The target was a DUF4873 domain-containing protein from an unclassified Rhodococcus. Its site consisted mainly of β-strands rich in arginine, with an adjoining loop that presented leucine and tryptophan.

Target sequence: MSEPDTDHDDAAGYRGPADVVVADERATIDVQLSGRFDPLLGRHVWRGRLRRLAESLPPGTELRPGTEVTITVPGSDGPAVARITETDLWGSHMVDGISRPPYGDHPA

Starting minibinder, 93 residues: SRKIEILIKALEKEFDKTMRNLEYVDDMSDEMMRILKKYGGKVLTKKQKEKLEKEFDNLYDIINAFGHMSEKEFKRLARKQFNKIIKILKEAL

The two are predicted to dock like this:
């Protein structure tokens, strides 16, 4: 018995648990990541929302705009890098992707 | 309050724009967050913000599933979820 080996995940994003590392501190939190291929740049441009990041890390962890974070989602080949930009109405940290996204296909 | 009325009207305008033309679906989440941040911060209690966060998370799930369901089903689910959001905001009036 086998399942089809094609992954039909053409999703423009990912929502669910992810491991986030900031300054060697790790937390598993809910994230909402989305993006698209930008034909002018020739690469994927993606963003994310990191839920309850401050609460999930030791007190005093620096989370200012410009701080780099590493995001790993289940089933990915490796971590992705993003940079904190601002917080939203609920205190979630918004991030802009630096590397390829941590989900889906990564066409070059 | 007047800011909550403005917030509701702005969110409805953005949602209806997207329901009329689904090419805007990728932009709707960011536009609604911008509207909420502009009008909602000082006029909503902590409890109201918590209720809204849950329901916007559910709306975001529906948006992320766009392309994996029919357009008719997407509009139906999105409208239902958006109505829950509007109900919470109207209770804040």
């Amino acid at each position: 018995m086998s399942e089809p080996d094609t992954d039909h995940d053409d999703a423009a994003g990912y929502r669910g648990p992810a491991d986030v590392v900031v300054a060697d501190e790790r937390a598993t939190i809910d994230v909402q990541l989305s993006g698209r291929f930008d034909p002018l740049l020739g690469r994927h441009v993606w963003r994310g929302r990191l839920r309850r990041l401050a609460e999930s890390l030791p007190p005093g962890t620096e989370l200012r705009p410009g701080t780099e974070v590493t995001i790993t989602v289940p089933g990915s080949d490796g971590p992705a890098v993003a940079r904190i930009t601002e917080t939203d109405l609920w205190g979630s940290h918004m991030v802009d992707g630096i590397s390829r996204p941590p989900y889906g296909d990564h066409p070059a | 309050s007047r800011k909550i009325e403005i917030l509701i009207k702005a969110l409805e305008k953005e949602f209806d724009k997207t329901m009329r033309n689904l090419e805007y679906v990728d932009d709707m989440s960011d536009e609604m967050m911008r509207i909420l941040k502009k009008y909602g911060g000082k006029v909503l209690t902590k409890k109201q913000k918590e209720k809204l966060e849950k329901e916007f998370d559910n709306l975001y799930d529906i948006i992320n599933a766009f392309g994996h369901m029919s357009e008719k089903e997407f509009k139906r689910l999105a409208r239902k979820q958006f109505n829950k959001i509007i109900k919470i905001l109207k209770e804040a009036l």

All structures and binding changes were computed, and none was measured experimentally.

In the starting model, binder helix 2 paired D30 with target R47 and K37 with target E86. On helix 3, E53, D57 and D61 formed salt bridges with target R51, R15 or both. Binder M33, L36 and F56 gathered around target W90. Each design was made from the best sequence so far, called the parent sequence.

The predicted effect of E53->Y, the first design, was weaker binding. Binder E53 had rested against target R51 and W90 and formed a salt bridge with R51. Tyrosine is bulkier and uncharged, so it may have removed an attraction that the starting interface relied on. The variant could not be placed reliably on the target and was dropped.

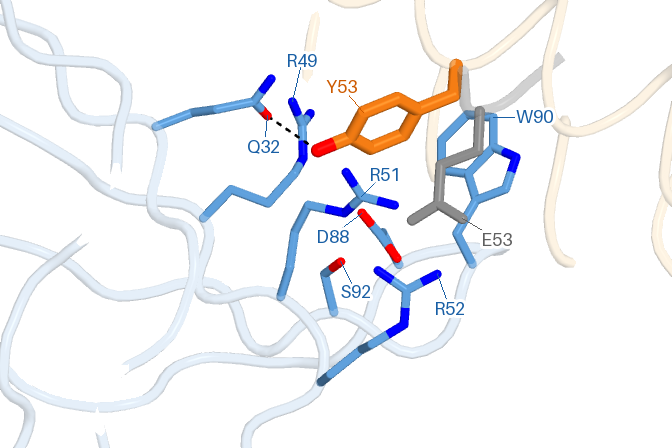
E53->Y near target R49, R51 and W90, with the old side chain gray, the new one orange and target residues blue. Throughout, dashed lines are the polar contacts of just the one model drawn; the description keeps to bonds found in a majority of the models.

The modelled effect of D57->Y with D61->L was a large reduction in target engagement. Both binder aspartates had paired with target R15, and D57 had also bridged to R51 and hydrogen-bonded to Q32. No dependable pose emerged. Removing negative charge beside these arginines was a plausible cause, although the loss could not be divided between the substitutions.

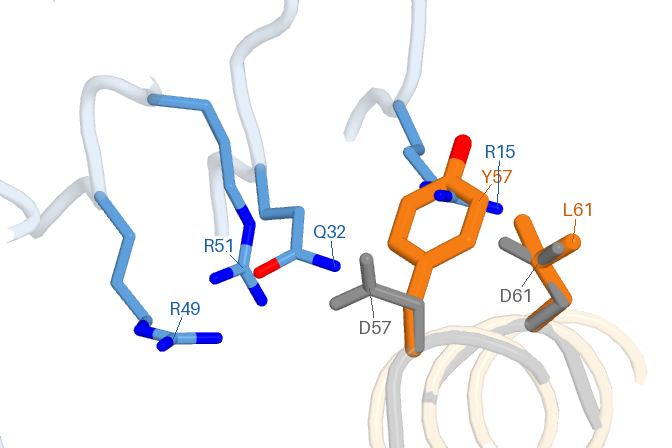
D57->Y and D61->L laid onto the parent pose, beside target R15, Q32, R49 and R51.

The E53->D design was built from the same parent sequence and was predicted to be the weaker binder. Aspartate keeps the charge but is one methylene shorter, which suggested that reach toward target R51 or contact with W90 also mattered in this background. The pose was too uncertain to check either idea.

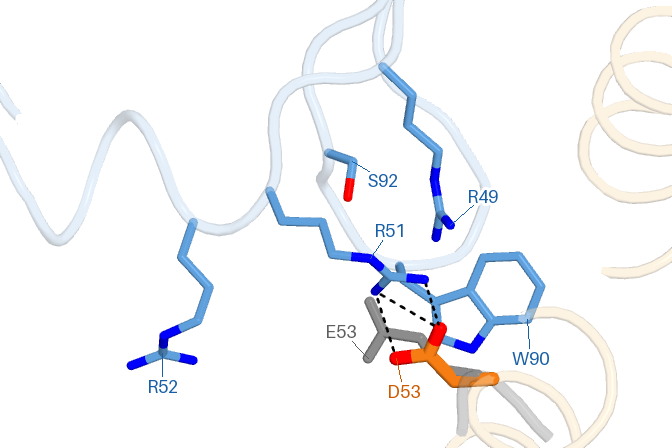
E53->D with target R49, R51, R52 and W90.

After K37->Y and L52->R, the binder was expected to bind far more loosely. Binder K37 had paired with target E86 and hydrogen-bonded to the T87 backbone, whereas L52 on helix 3 had only grazed target W90. Loss of the lysine's interactions could have been responsible, as could an added positive charge near an arginine-rich surface. The design gave no trustworthy pose and did not separate these possibilities.

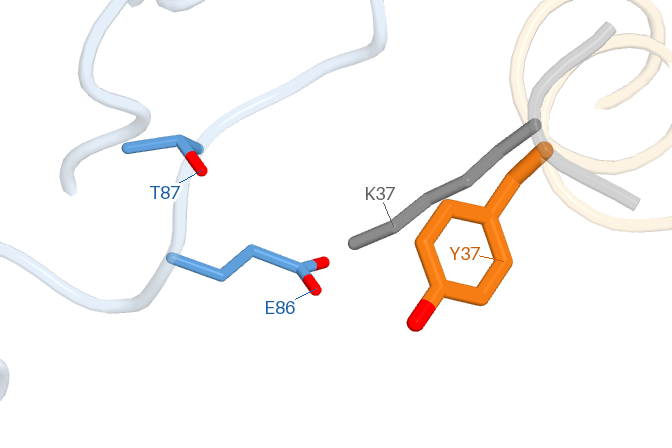
K37->Y laid onto the parent pose, beside target E86 and T87.

With H68->Y, the modelled hold on the target was essentially unchanged. The histidine, in a binder loop, had brushed target D10 and A11. Tyrosine lay against target D9 and hydrogen-bonded to the D10 backbone, while binder D26 gained contact with target R36. These additions brought no evident benefit, and H68 was retained.

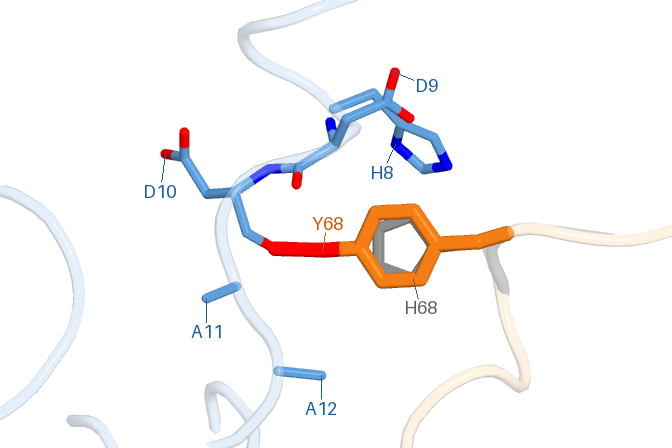
H68->Y near target D9, D10 and A11, with the old binder laid onto the new pose.

With E53->I and D61->E in place, predicted engagement was far worse than with the parent sequence. The first substitution removed the acid that had paired with target R51, and the second lengthened an acid facing target R15 while preserving its charge. The new contacts could not be assigned, and this design alone did not show which substitution was costly.

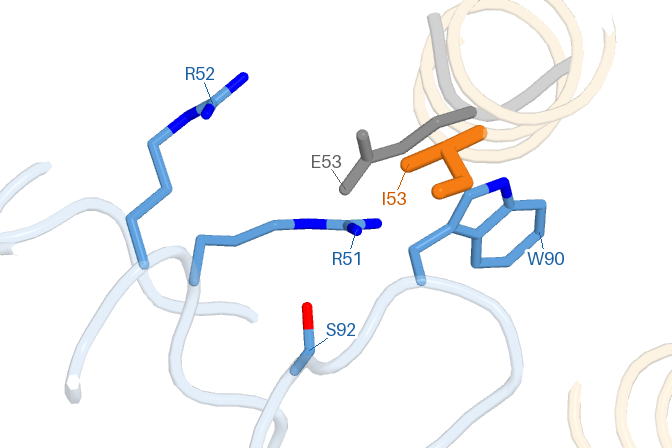
E53->I from the double substitution, laid onto the parent pose near target R51 and W90.

The predicted effect of E53->I alone was much weaker binding, again without a reliable pose. D61->E was therefore not needed for a large loss. Tyrosine, aspartate and isoleucine had all fallen short at binder position 53, suggesting that the starting design depended on glutamate's combination of length and charge beside target R51 and W90.

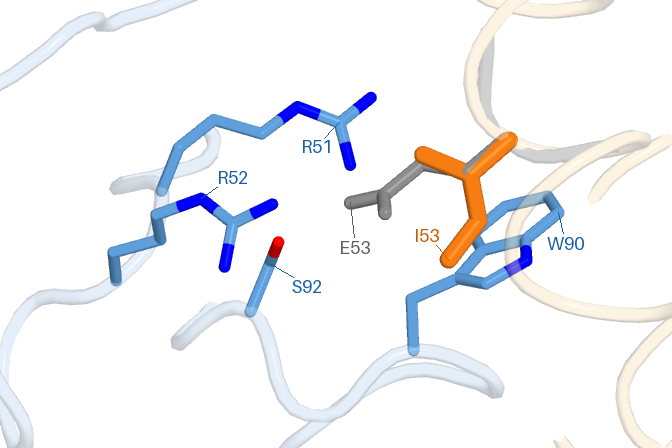
E53->I alone, laid onto the parent pose near target R51, R52, W90 and S92.

The computed effect of D30->F was a large improvement in target engagement. The aspartate on helix 2 had formed a salt bridge with target R47, whereas phenylalanine lay across target S34, R47, G48 and M94. Glycine leaves room on a strand's surface, and methionine and the arginine stem offer nonpolar contact, so the ring probably filled a shallow patch that aspartate could not.

The pose also shifted. Binder Y24 reached target R36, and binder D26 settled against G35 and R36. Binder K37 lost its salt bridge to E86, F56 its packing with W90, and Y60 its hydrogen bond to S34. This design became the parent sequence.

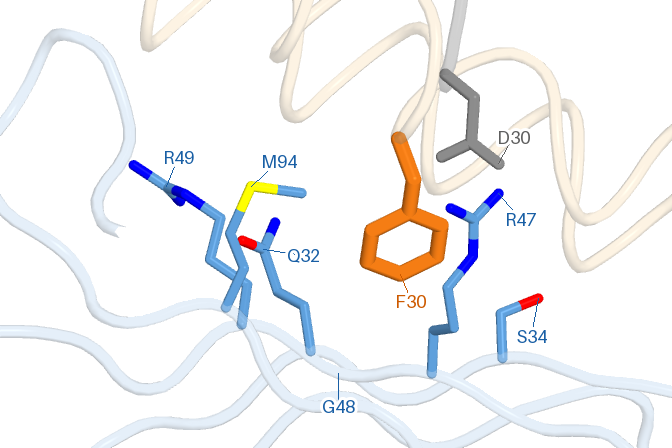
D30->F among target S34, R47, G48 and M94.

The design carrying D26->L and K37->H was built from the new parent and was predicted to be much the weaker binder. On helix 2, L26 stayed against target G35 and R36 and had a backbone hydrogen bond to S34, but the salt bridge to R36 was gone. H37 still touched target D88 but lacked the lysine's hydrogen bonds to T87. Binder Y24 also left R36, while F56 returned to W90. Either loss of polar contact might have explained the result, and neither substitution was kept.

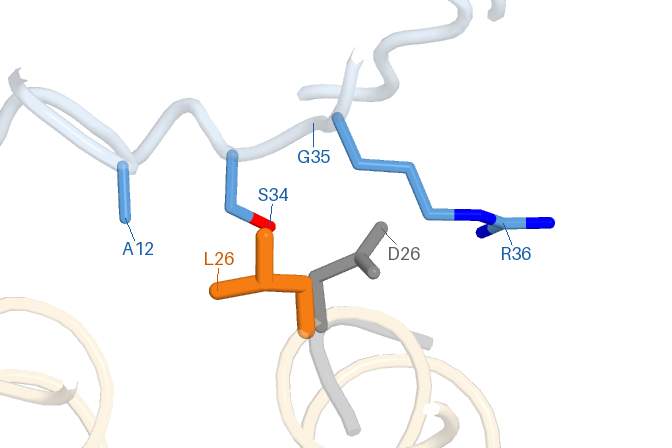
D26->L beside target S34, G35 and R36.

After N64->L, the binder was predicted to bind more tightly. The asparagine on helix 3 had hydrogen-bonded to target S34, while leucine rested against target G13 and R15. Covering the exposed glycine and part of the arginine apparently outweighed both that hydrogen bond and a lost contact between binder F30 and S34. L64 joined F30 in the parent sequence.

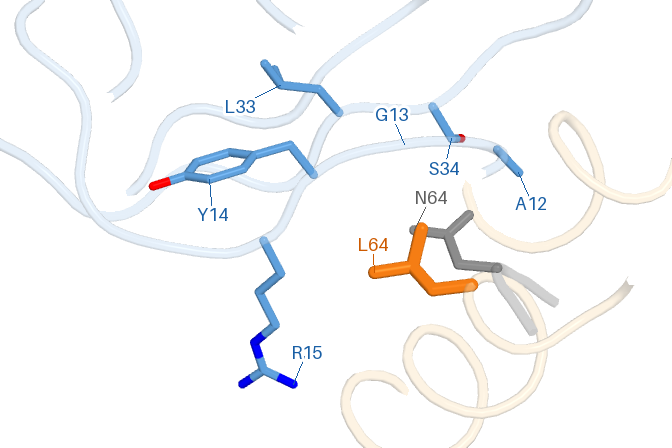
N64->L near target G13, Y14, R15 and S34.

With F56->M, the predicted grip on the target stayed about the same. In this pose, either side chain on helix 3 only skimmed target W90, which probably explained the tolerance. Binder L52 gained contact with W90 as L36 lost it, and L64 reached target A12. The substitution was not carried forward.

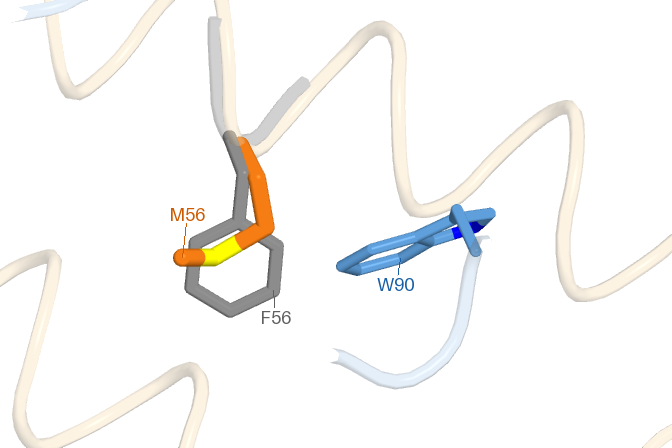
F56->M beside target W90.

With Y60->F and G67->P in place, modelled engagement was better than with the parent sequence. Binder Y60 had contacted target R15 and Q32 and hydrogen-bonded to the backbones of Y14 and L33. Without the hydroxyl, F60 lay against R15, Q32, L33 and S34. In the binder loop, P67 met target A12, where glycine had made no lasting contact.

Binder D27 gained a backbone hydrogen bond to target R47 and F30 regained S34, while D26 lost its backbone bond to S34. Broader ring packing or a stiffer loop may have helped, but neither substitution was tested alone. Both entered the parent sequence.

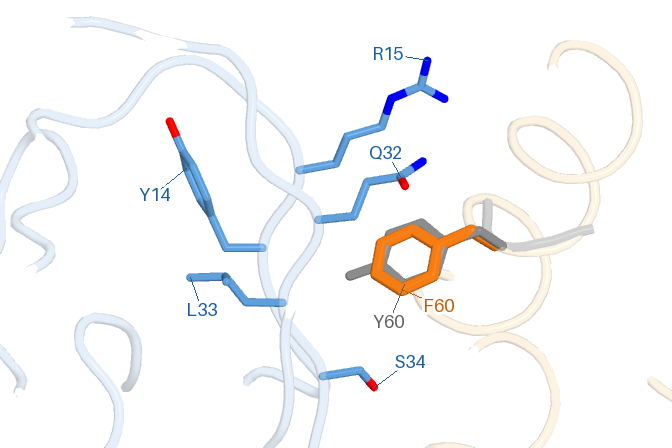
Y60->F among target Y14, R15, Q32, L33 and S34.

E23->Q with L64->V was predicted to leave binding neither stronger nor weaker. Binder loop position 23 remained at the fringe of target R36. Leucine had by now spanned target A12 through R15, whereas the shorter valine reached only G13, and binder F30 lost S34. New contacts from binder D26, M33 and K37 to target S34, R49 and T87, respectively, may have compensated. The parent sequence was retained.

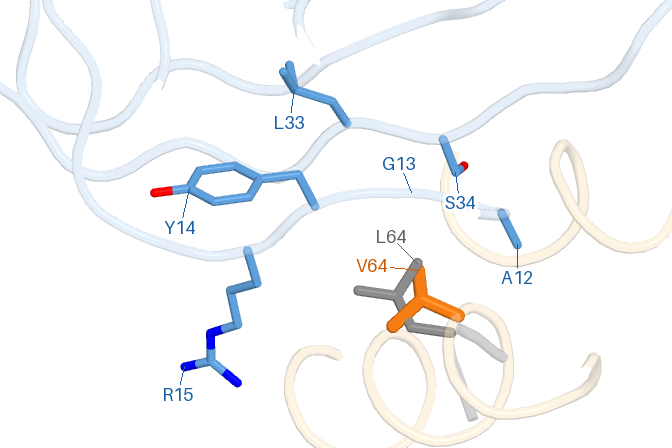
L64->V near target A12, G13, Y14 and R15.

Computed engagement after D26->A was comparable to that of the parent sequence. Alanine stayed against target S34 and G35 and made a backbone hydrogen bond to S34, but gave up R36. Binder Y24 and D27 also lost interactions with R36, and F30 with S34, while M33 gained target R49. The salt bridge from position 26 thus seemed dispensable here. That cast suspicion on K37->H in the earlier pair, although leucine is larger than alanine and the parent had differed. D26 was kept.

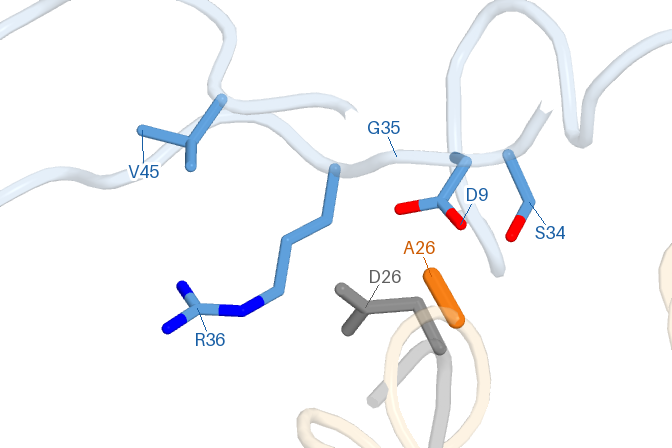
D26->A beside target S34, G35 and R36.

The E53->V design, built from the same parent, was predicted to bind neither more nor less strongly. Valine kept contact with target W90 but lost the glutamate's salt bridges to R49 and R51. Binder M33 gained contacts with target R49 and M94, and binder K49 with W90. This contrasted with the large cost of the similar isoleucine in the starting design. The added packing elsewhere had perhaps made E53 less important, although valine was never tried in the earlier background. The parent sequence stood.

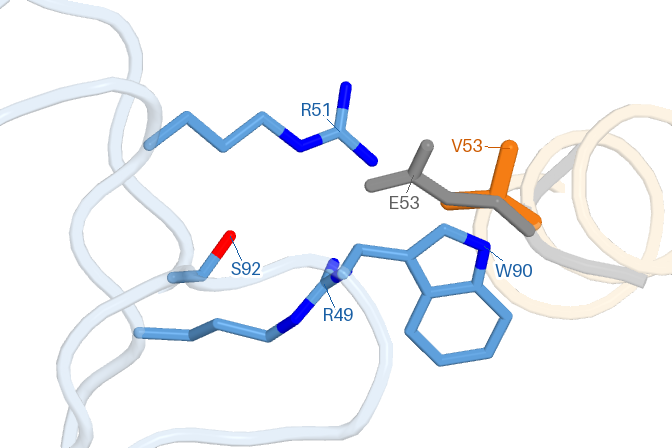
E53->V near target R49, R51 and W90.

After M33->H, the binder was expected to bind as before. Methionine on helix 2 had leaned against target W90, and histidine preserved that contact while also reaching M94. A flexible chain and a small aromatic ring appeared to serve about equally, and the substitution was not adopted.

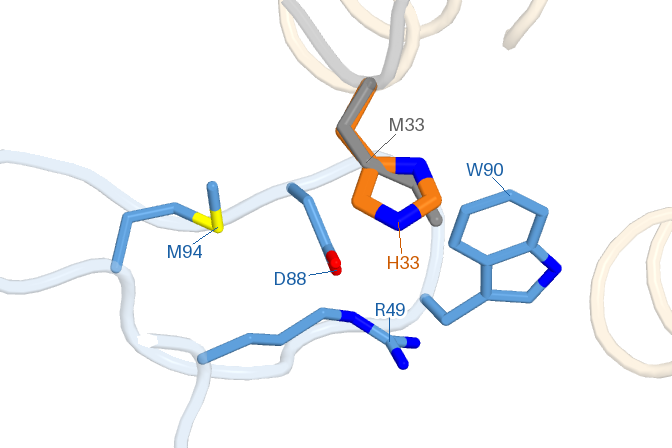
M33->H near target R49, D88, W90 and M94.

The best design overall carried D30->F, Y60->F, N64->L and G67->P. It had a confidently modelled interface and was predicted to bind far better than the start.

Final sequence: SRKIEILIKALEKEFDKTMRNLEYVDDMSFEMMRILKKYGGKVLTKKQKEKLEKEFDNLFDIILAFPHMSEKEFKRLARKQFNKIIKILKEAL

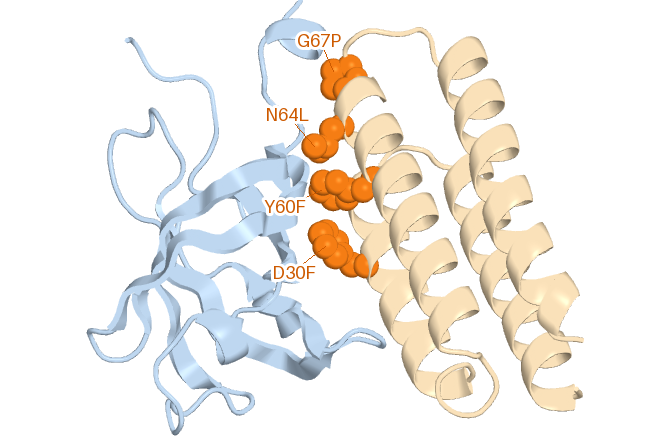
The final complex, with the target pale blue, the binder pale orange and side chains that differ from the start as orange spheres.

The predictions favored a binder that covered the target's strands with nonpolar side chains and met the nearby arginines with acids. The clearest preferences were phenylalanine at binder position 30, over target G48 and M94, and an aliphatic residue at 64, near target G13, where leucine helped and valine appeared tolerable. Binder F60 and P67 were favored as a pair. The models also supported keeping binder D57 and D61 opposite target R15, and K37 beside target T87, though that evidence came only from double substitutions.

Swapping those charged residues for aromatic or hydrophobic ones looked best avoided, as did replacing binder E53 before the nonpolar contacts were in place. Binder positions 23, 26, 33, 56 and 68 each accepted a substitution without predicted gain, so an extra contact in a model was not in itself a reason to expect tighter binding.